# Fitting a minibinder to a DivIVA domain-containing protein

The target is a DivIVA domain-containing protein from Halobacteria, or possibly one domain of it: MGRTNPTYRGFLDGYEGEFDDYRRALRRRHQADFDRLFDGARAFADAAGYANHLDRDTLVLVSMLLAHEERLREQSDEIARLRAAVEAGDEAPDSVADERRTDGAQ

The starting design is a 72-residue minibinder: SPALNVSEEEKKRVKKKFVEYTNIIIDPESSLEEKAKAMEKFAKVFEKYEKNPELKKFALFALVLIRAVLNQ

Here is the predicted structure of the unmutated complex.
Amino acid sequence: MGRTNPTYRGFLDGYEGEFDDYRRALRRRHQADFDRLFDGARAFADAAGYANHLDRDTLVLVSMLLAHEERLREQSDEIARLRAAVEAGDEAPDSVADERRTDGAQ
Amino acid sequence: SPALNVSEEEKKRVKKKFVEYTNIIIDPESSLEEKAKAMEKFAKVFEKYEKNPELKKFALFALVLIRAVLNQ
Repeated sequence: MGRTNPTYRGFLDGYEGEFDDYRRALRRRHQADFDRLFDGARAFADAAGYANHLDRDTLVLVSMLLAHEERLREQSDEIARLRAAVEAGDEAPDSVADERRTDGAQ
Repeated sequence: SPALNVSEEEKKRVKKKFVEYTNIIIDPESSLEEKAKAMEKFAKVFEKYEKNPELKKFALFALVLIRAVLNQ
């Protein structure tokens, strides 16, 4: 068989498989969290190639942590946007109408 | 090293402990006291087996999952 280096994605599939029993023992809502961690690691797979001085087990965990940090930041931004929208709607209705006419173009 | 001599049967038993403690820690119905005790037990088991590469990998992954769940 020719020279073949396992790809990081192939390694990641094998890594995930080692935790099949672990995943099965989680509650369904946490099985989704388990799956999301591996989705994050896969999304980071190309960037992981730049850190090839680390062992692959460590790269998986780092990828999961970075993907999760990105998700937390996106959720925080969405919460801030939703909070701002609620606060704007809770101000005086007449003031909102005047605001739209004057400042909405900015 | 002692890590290289951990039997497959013992590895399975230890992995089950890590899963058990994980479920207590991430369960929203667990009290703060129950979570703290599970964390302490997790740490003690990890310290005992961390020189075994397979069990170290398992424990470190479990910690990453716990962190992700608790920080949602």

The target's site is mostly helical. Its hydrophobic center includes Phe19, Tyr22, Phe34, Leu37, Phe38, Leu61 and Met64, bordered by charged and polar residues such as Glu18, Arg27, Asp57, His68 and Glu69. The binder lays its third helix across this center, while its first helix sits near the target's Leu26–Arg27 loop. Nothing here has been measured: the structures and all effects on binding are computed predictions.

Each mutant changes only the binder and is made from, and compared with, the best design so far.

## Around the target's Tyr22 and the rim

The first mutant is A62S, at a third-helix alanine that rests against the target's Tyr22. The predicted effect is positive, and the mutation is carried forward. The serine hydrogen-bonds to that tyrosine, suggesting that a small side chain with a hydroxyl suits this spot, whether through the bond itself or a snugger fit.

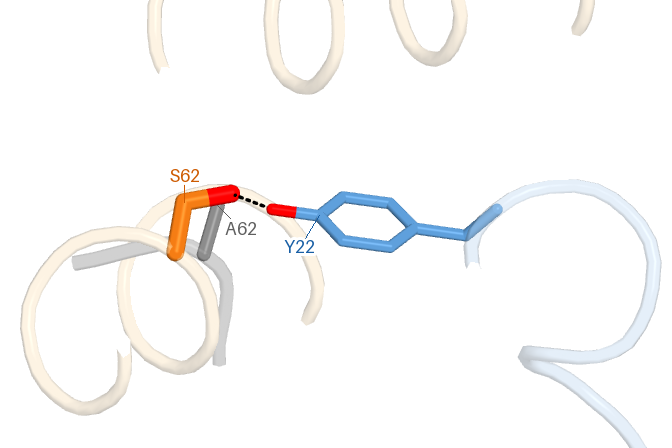
A62S beside the target's Tyr22, with the old side chain in gray, the new one in orange and target residues in blue. Each close-up shows one of several predicted models, with close polar atoms joined by dashes; the text follows the consensus of the predictions, so the two can differ.

Next come D27W, R67E and Q72W together. The binder's Asp27 forms salt bridges with target Arg27 and Arg29, its Arg67 pairs with target Glu69, and its Gln72 hydrogen-bonds to target Asp33. This mutant underperforms in silico and is dropped. The new Trp27 lies against both arginines, but the other two replacements only graze the target. Losing several polar pairings probably hurts, though no single mutation can be blamed.

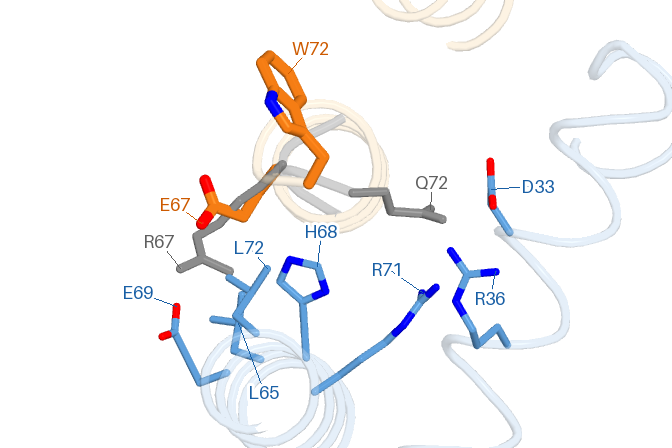
Q72W and R67E near the target's Asp33, Arg36, His68, Glu69 and Leu72.

V19F enlarges a first-helix valine that touches the target's Tyr22, Ala25 and Leu26. The modelled interaction is about as strong as before, so valine stays. The ring meets the same residues, while the binder's Asn23 loses contacts with target Ala25 and Leu26, perhaps offsetting any gain.

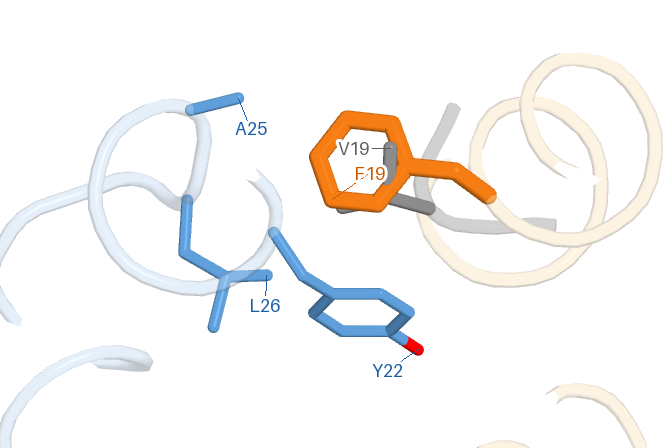
V19F with the target's Tyr22, Ala25 and Leu26.

A68M lengthens a third-helix alanine that sits against the target's His68. Its predicted effect is neutral, and it is not kept. Methionine also reaches the target's Asp33 and Leu37, so there seems to be room here but little reward for filling it.

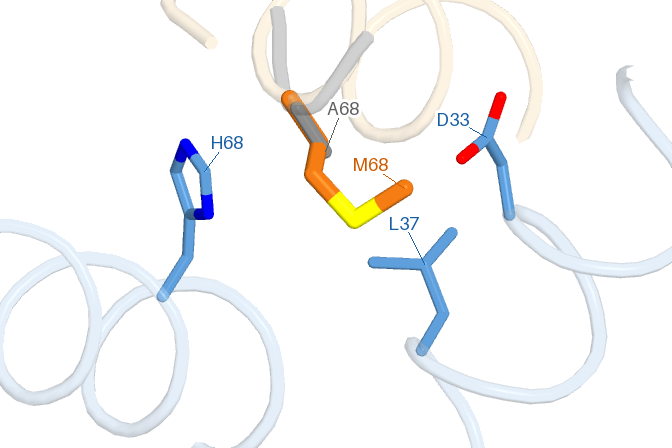
A68M with the target's Asp33, Leu37 and His68.

## The two ends of the third helix and the target's loop

K57W replaces a lysine with two jobs: its carbon chain lies along the target's Tyr15 and Phe19, and its charged tip pairs with target Glu18 and Asp57. The mutation is predicted to destabilize the complex severely and is discarded. The binder can no longer be placed reliably, so there are no new contacts to inspect. Plausibly, a bulky, uncharged ring cannot substitute for a flexible cation beside two acids.

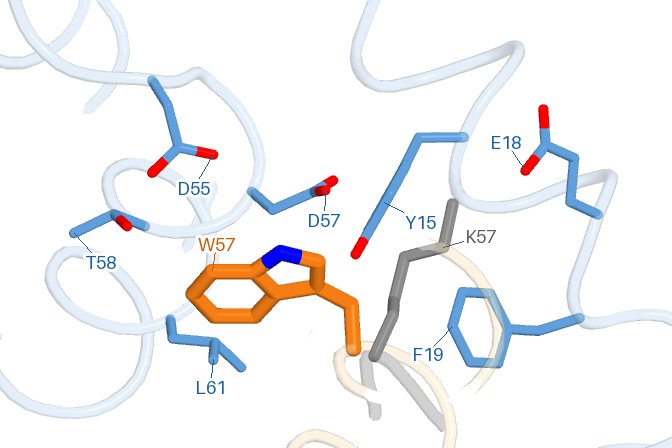
K57W among the target's Tyr15, Glu18, Phe19 and Asp57.

Farther along that helix, R67Y changes the arginine that forms a salt bridge with the target's Glu69. The modelled interaction gets stronger, and R67Y joins A62S in the best design so far. Tyrosine hydrogen-bonds to the same glutamate and rests its ring on target Leu65 and His68, while the binder's Asn71 gains a backbone hydrogen bond to that histidine. The likely advantage is added packing with the polar partner still satisfied.

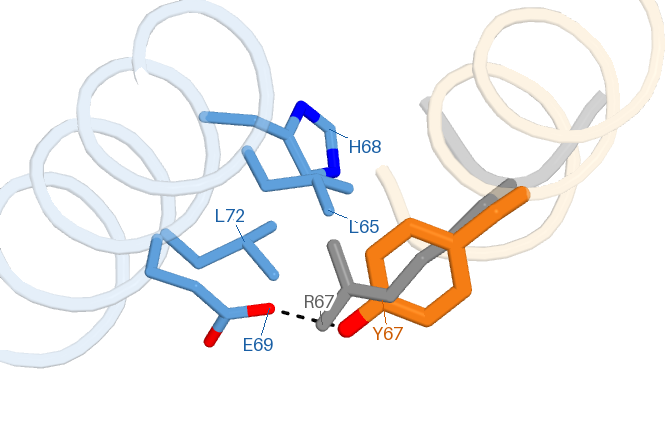
R67Y with the target's Leu65, His68, Glu69 and Leu72.

D27N removes the charge from the loop aspartate that pairs with the target's Arg27 and Arg29. In silico the mutant performs about the same, and aspartate remains. Asparagine only brushes target Arg27. Those salt bridges apparently contribute little, as is common where water competes for the charges.

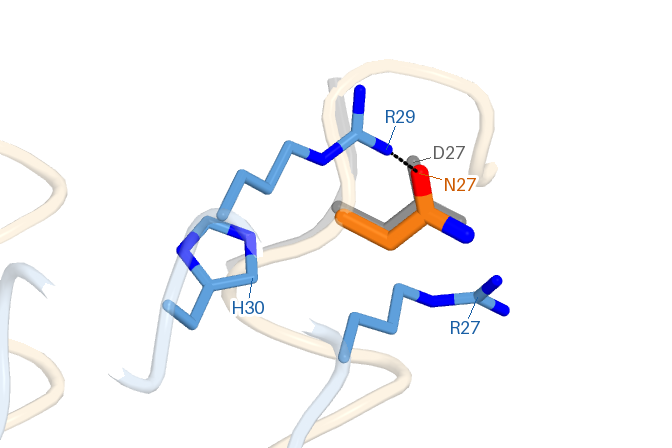
D27N near the target's Arg27, Arg29 and His30.

N71H swaps the asparagine whose backbone hydrogen-bonds to the target's His68. The mutation is computed to be neutral and is left out. Histidine preserves the bond, as one might expect of a contact that does not use the side chain.

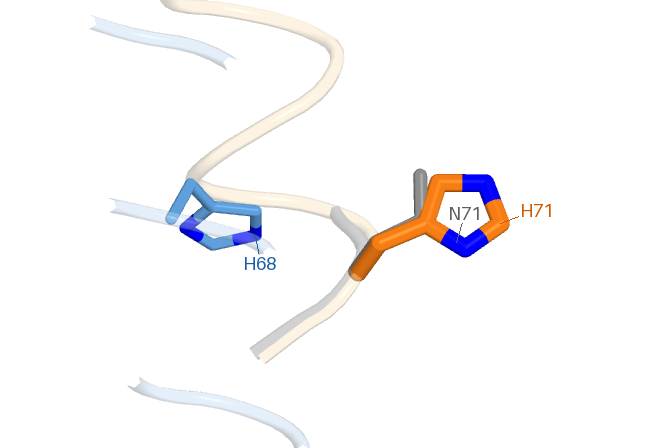
N71H beside the target's His68.

## The hydrophobic center and its neighbors

V19F is tried again, now with the binder's Tyr67 present and the valine still touching target Tyr22, Ala25 and Leu26. Predicted binding hardly moves, so the mutation is set aside. The ring keeps those partners. The third helix gains contacts while the binder's Thr22 and Asn23 each lose a hydrogen bond, which may be an even trade.

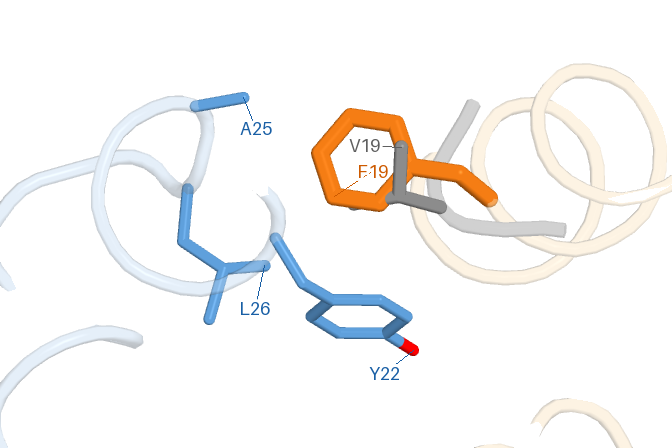
V19F next to the target's Tyr22, Ala25 and Leu26.

F61Y adds a hydroxyl to a third-helix phenylalanine surrounded by the target's Phe19, Tyr22, Phe34, Leu37, Phe38, Leu61 and Met64. This is computed to be highly unfavorable, and phenylalanine stays. No dependable bound structure emerges. The likely problem is that the hydroxyl must shed its water to enter a greasy pocket that the ring already fills.

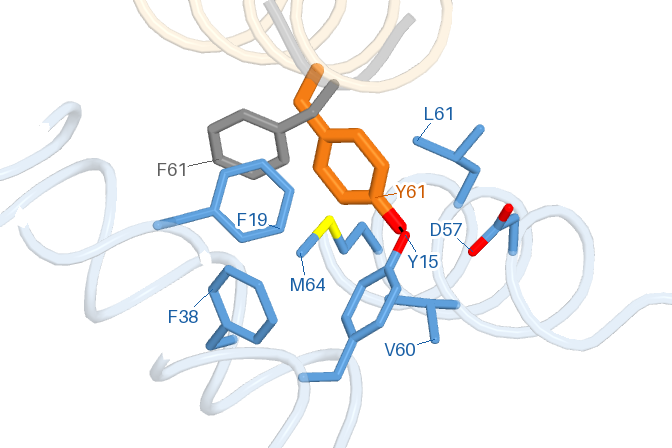
F61Y among the target's Tyr15, Phe19, Phe38, Leu61 and Met64.

Another mutant combines T22K, K57D and L65H. The binder's Thr22 hydrogen-bonds to target Tyr22; its Lys57 contacts target Tyr15, Glu18 and Phe19; and its Leu65 nestles against target Leu26, Asp33 and Leu37. The predicted effect is strongly negative, and all three are dropped. The binding geometry is uncertain and the causes cannot be separated, but an acid near target Glu18 and a polar ring in place of leucine are both suspects.

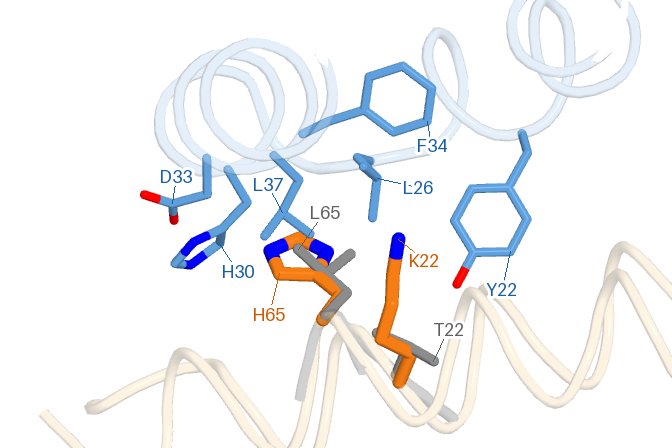
L65H and T22K laid onto the earlier design's pose, with the target's Tyr22, Leu26, Asp33 and Leu37.

V19I adds one carbon to the valine beside the target's Tyr22, Ala25 and Leu26. The modelled interaction is essentially unchanged, and the design stays as it is. Isoleucine touches the first two but misses the leucine. This position seems to accept hydrophobic side chains of several shapes.

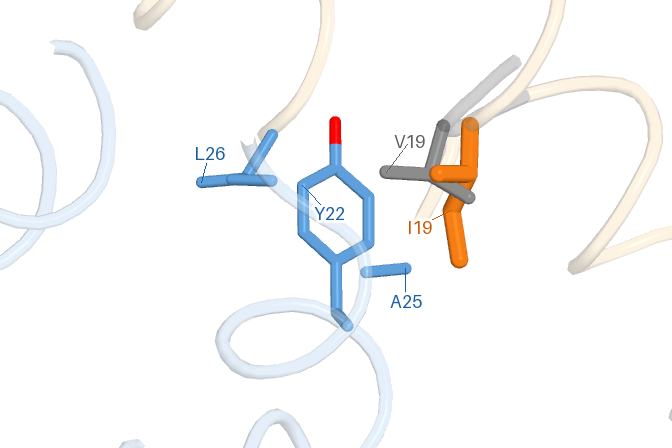
V19I with the target's Tyr22, Ala25 and Leu26.

I26Q, K57Y and V69N arrive together. The isoleucine leans on the target's His30, the lysine on its Tyr15 and Phe19 while pairing with its Glu18, and the valine on its Asp33. This mutant underperforms in silico by a wide margin and is rejected. Its position on the target is unresolved. Losing the lysine is a plausible cause, given K57W, though the two new polar amides may also contribute.

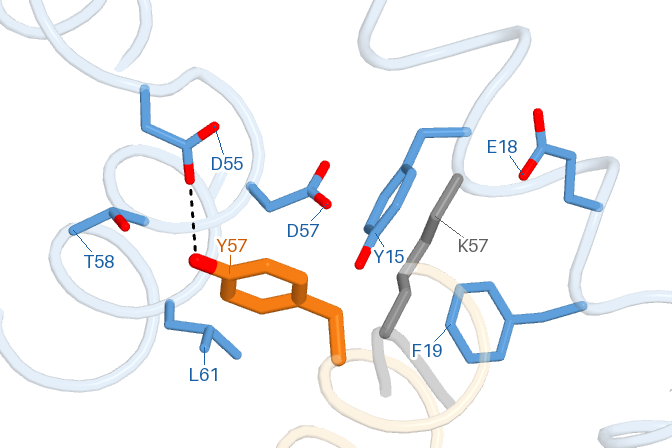
K57Y among the target's Tyr15, Glu18, Phe19 and Asp57.

## Beside the target's Tyr22 and His68

S62N puts an amide in place of the serine that hydrogen-bonds to the target's Tyr22. The modelled interaction gets much weaker, so serine is retained. With no trustworthy structure, the reason is a guess: asparagine may reach too far, or bring more polar atoms than this spot can satisfy.

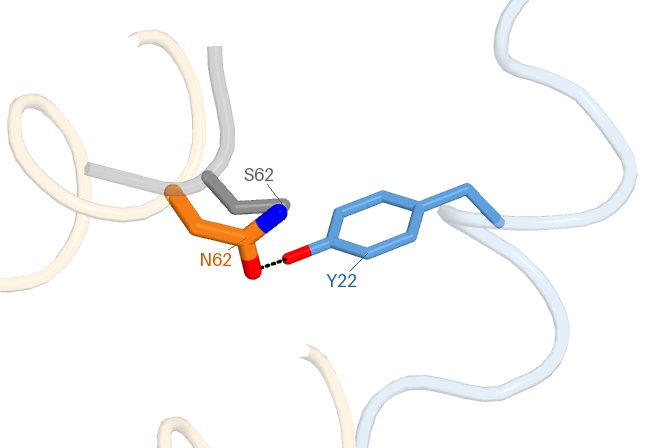
S62N beside the target's Tyr22.

V19F, N23Q and N71T are then combined. The binder's Val19 touches target Tyr22, Ala25 and Leu26; its Asn23 hydrogen-bonds to the backbone of target Ala25 and Arg27; and its Asn71 makes a backbone hydrogen bond with target His68. The set is predicted to stabilize the complex, and all three mutations are carried forward.

Phenylalanine keeps the valine's partners, glutamine only skims the target, and threonine hydrogen-bonds to the histidine. The binder's Lys57 regains a salt bridge with target Asp57, and its Leu65 and Ala68 add packing. However, V19F alone produces those same gains with no predicted benefit, so the contacts do not explain the result, and the credit belongs to the combination.

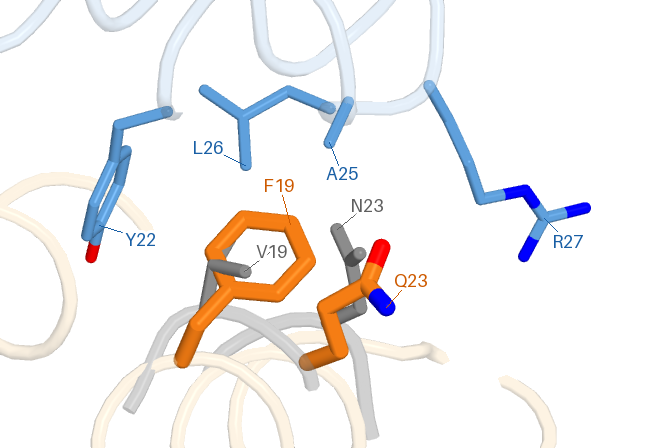
V19F and N23Q with the target's Tyr22, Ala25, Leu26 and Arg27.

S62T adds a methyl group to the serine bonded to the target's Tyr22. The predicted effect is negligible, and serine stays. Threonine presses against the tyrosine without the hydrogen bond, suggesting that close packing by a compact residue can stand in for it.

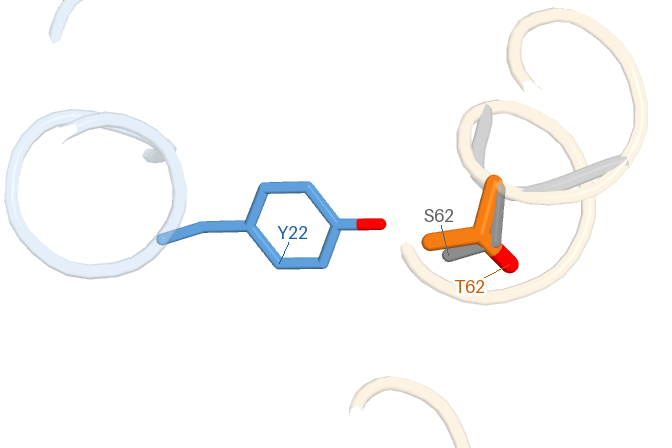
S62T beside the target's Tyr22.

## What the target wants from a binder

The overall best design carries V19F, N23Q, A62S, R67Y and N71T. It far outperforms the starting design in silico, and its interface is predicted with confidence.

Its sequence is: SPALNVSEEEKKRVKKKFFEYTQIIIDPESSLEEKAKAMEKFAKVFEKYEKNPELKKFALFSLVLIYAVLTQ

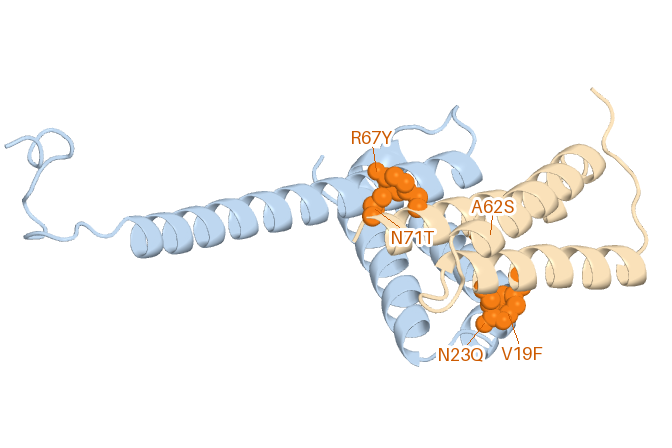
The final complex, with the target in pale blue, the binder in pale orange and side chains that differ from the start as orange spheres.

The predictions favor a binder anchored by its third helix. Phe61 fills the target's hydrophobic center, flanked by the binder's Phe58, Val64 and Leu65. Position 57 favors lysine, which offers a carbon chain to target Tyr15 and Phe19 and a positive charge to target Glu18 and Asp57. Position 62 favors a compact serine or threonine against target Tyr22. At position 67, tyrosine is preferred to arginine, probably because it covers target Leu65 and His68 while still bonding to Glu69.

The edges look more forgiving. Predicted binding changes little with valine, isoleucine or phenylalanine at binder position 19, or with asparagine at 27, methionine at 68 or histidine at 71.

The predictions argue against adding a hydroxyl to the binder's Phe61, placing asparagine at 62 or giving up Lys57. They also disfavor the combined swap of polar rim contacts at positions 27, 67 and 72 for tryptophans and an acid.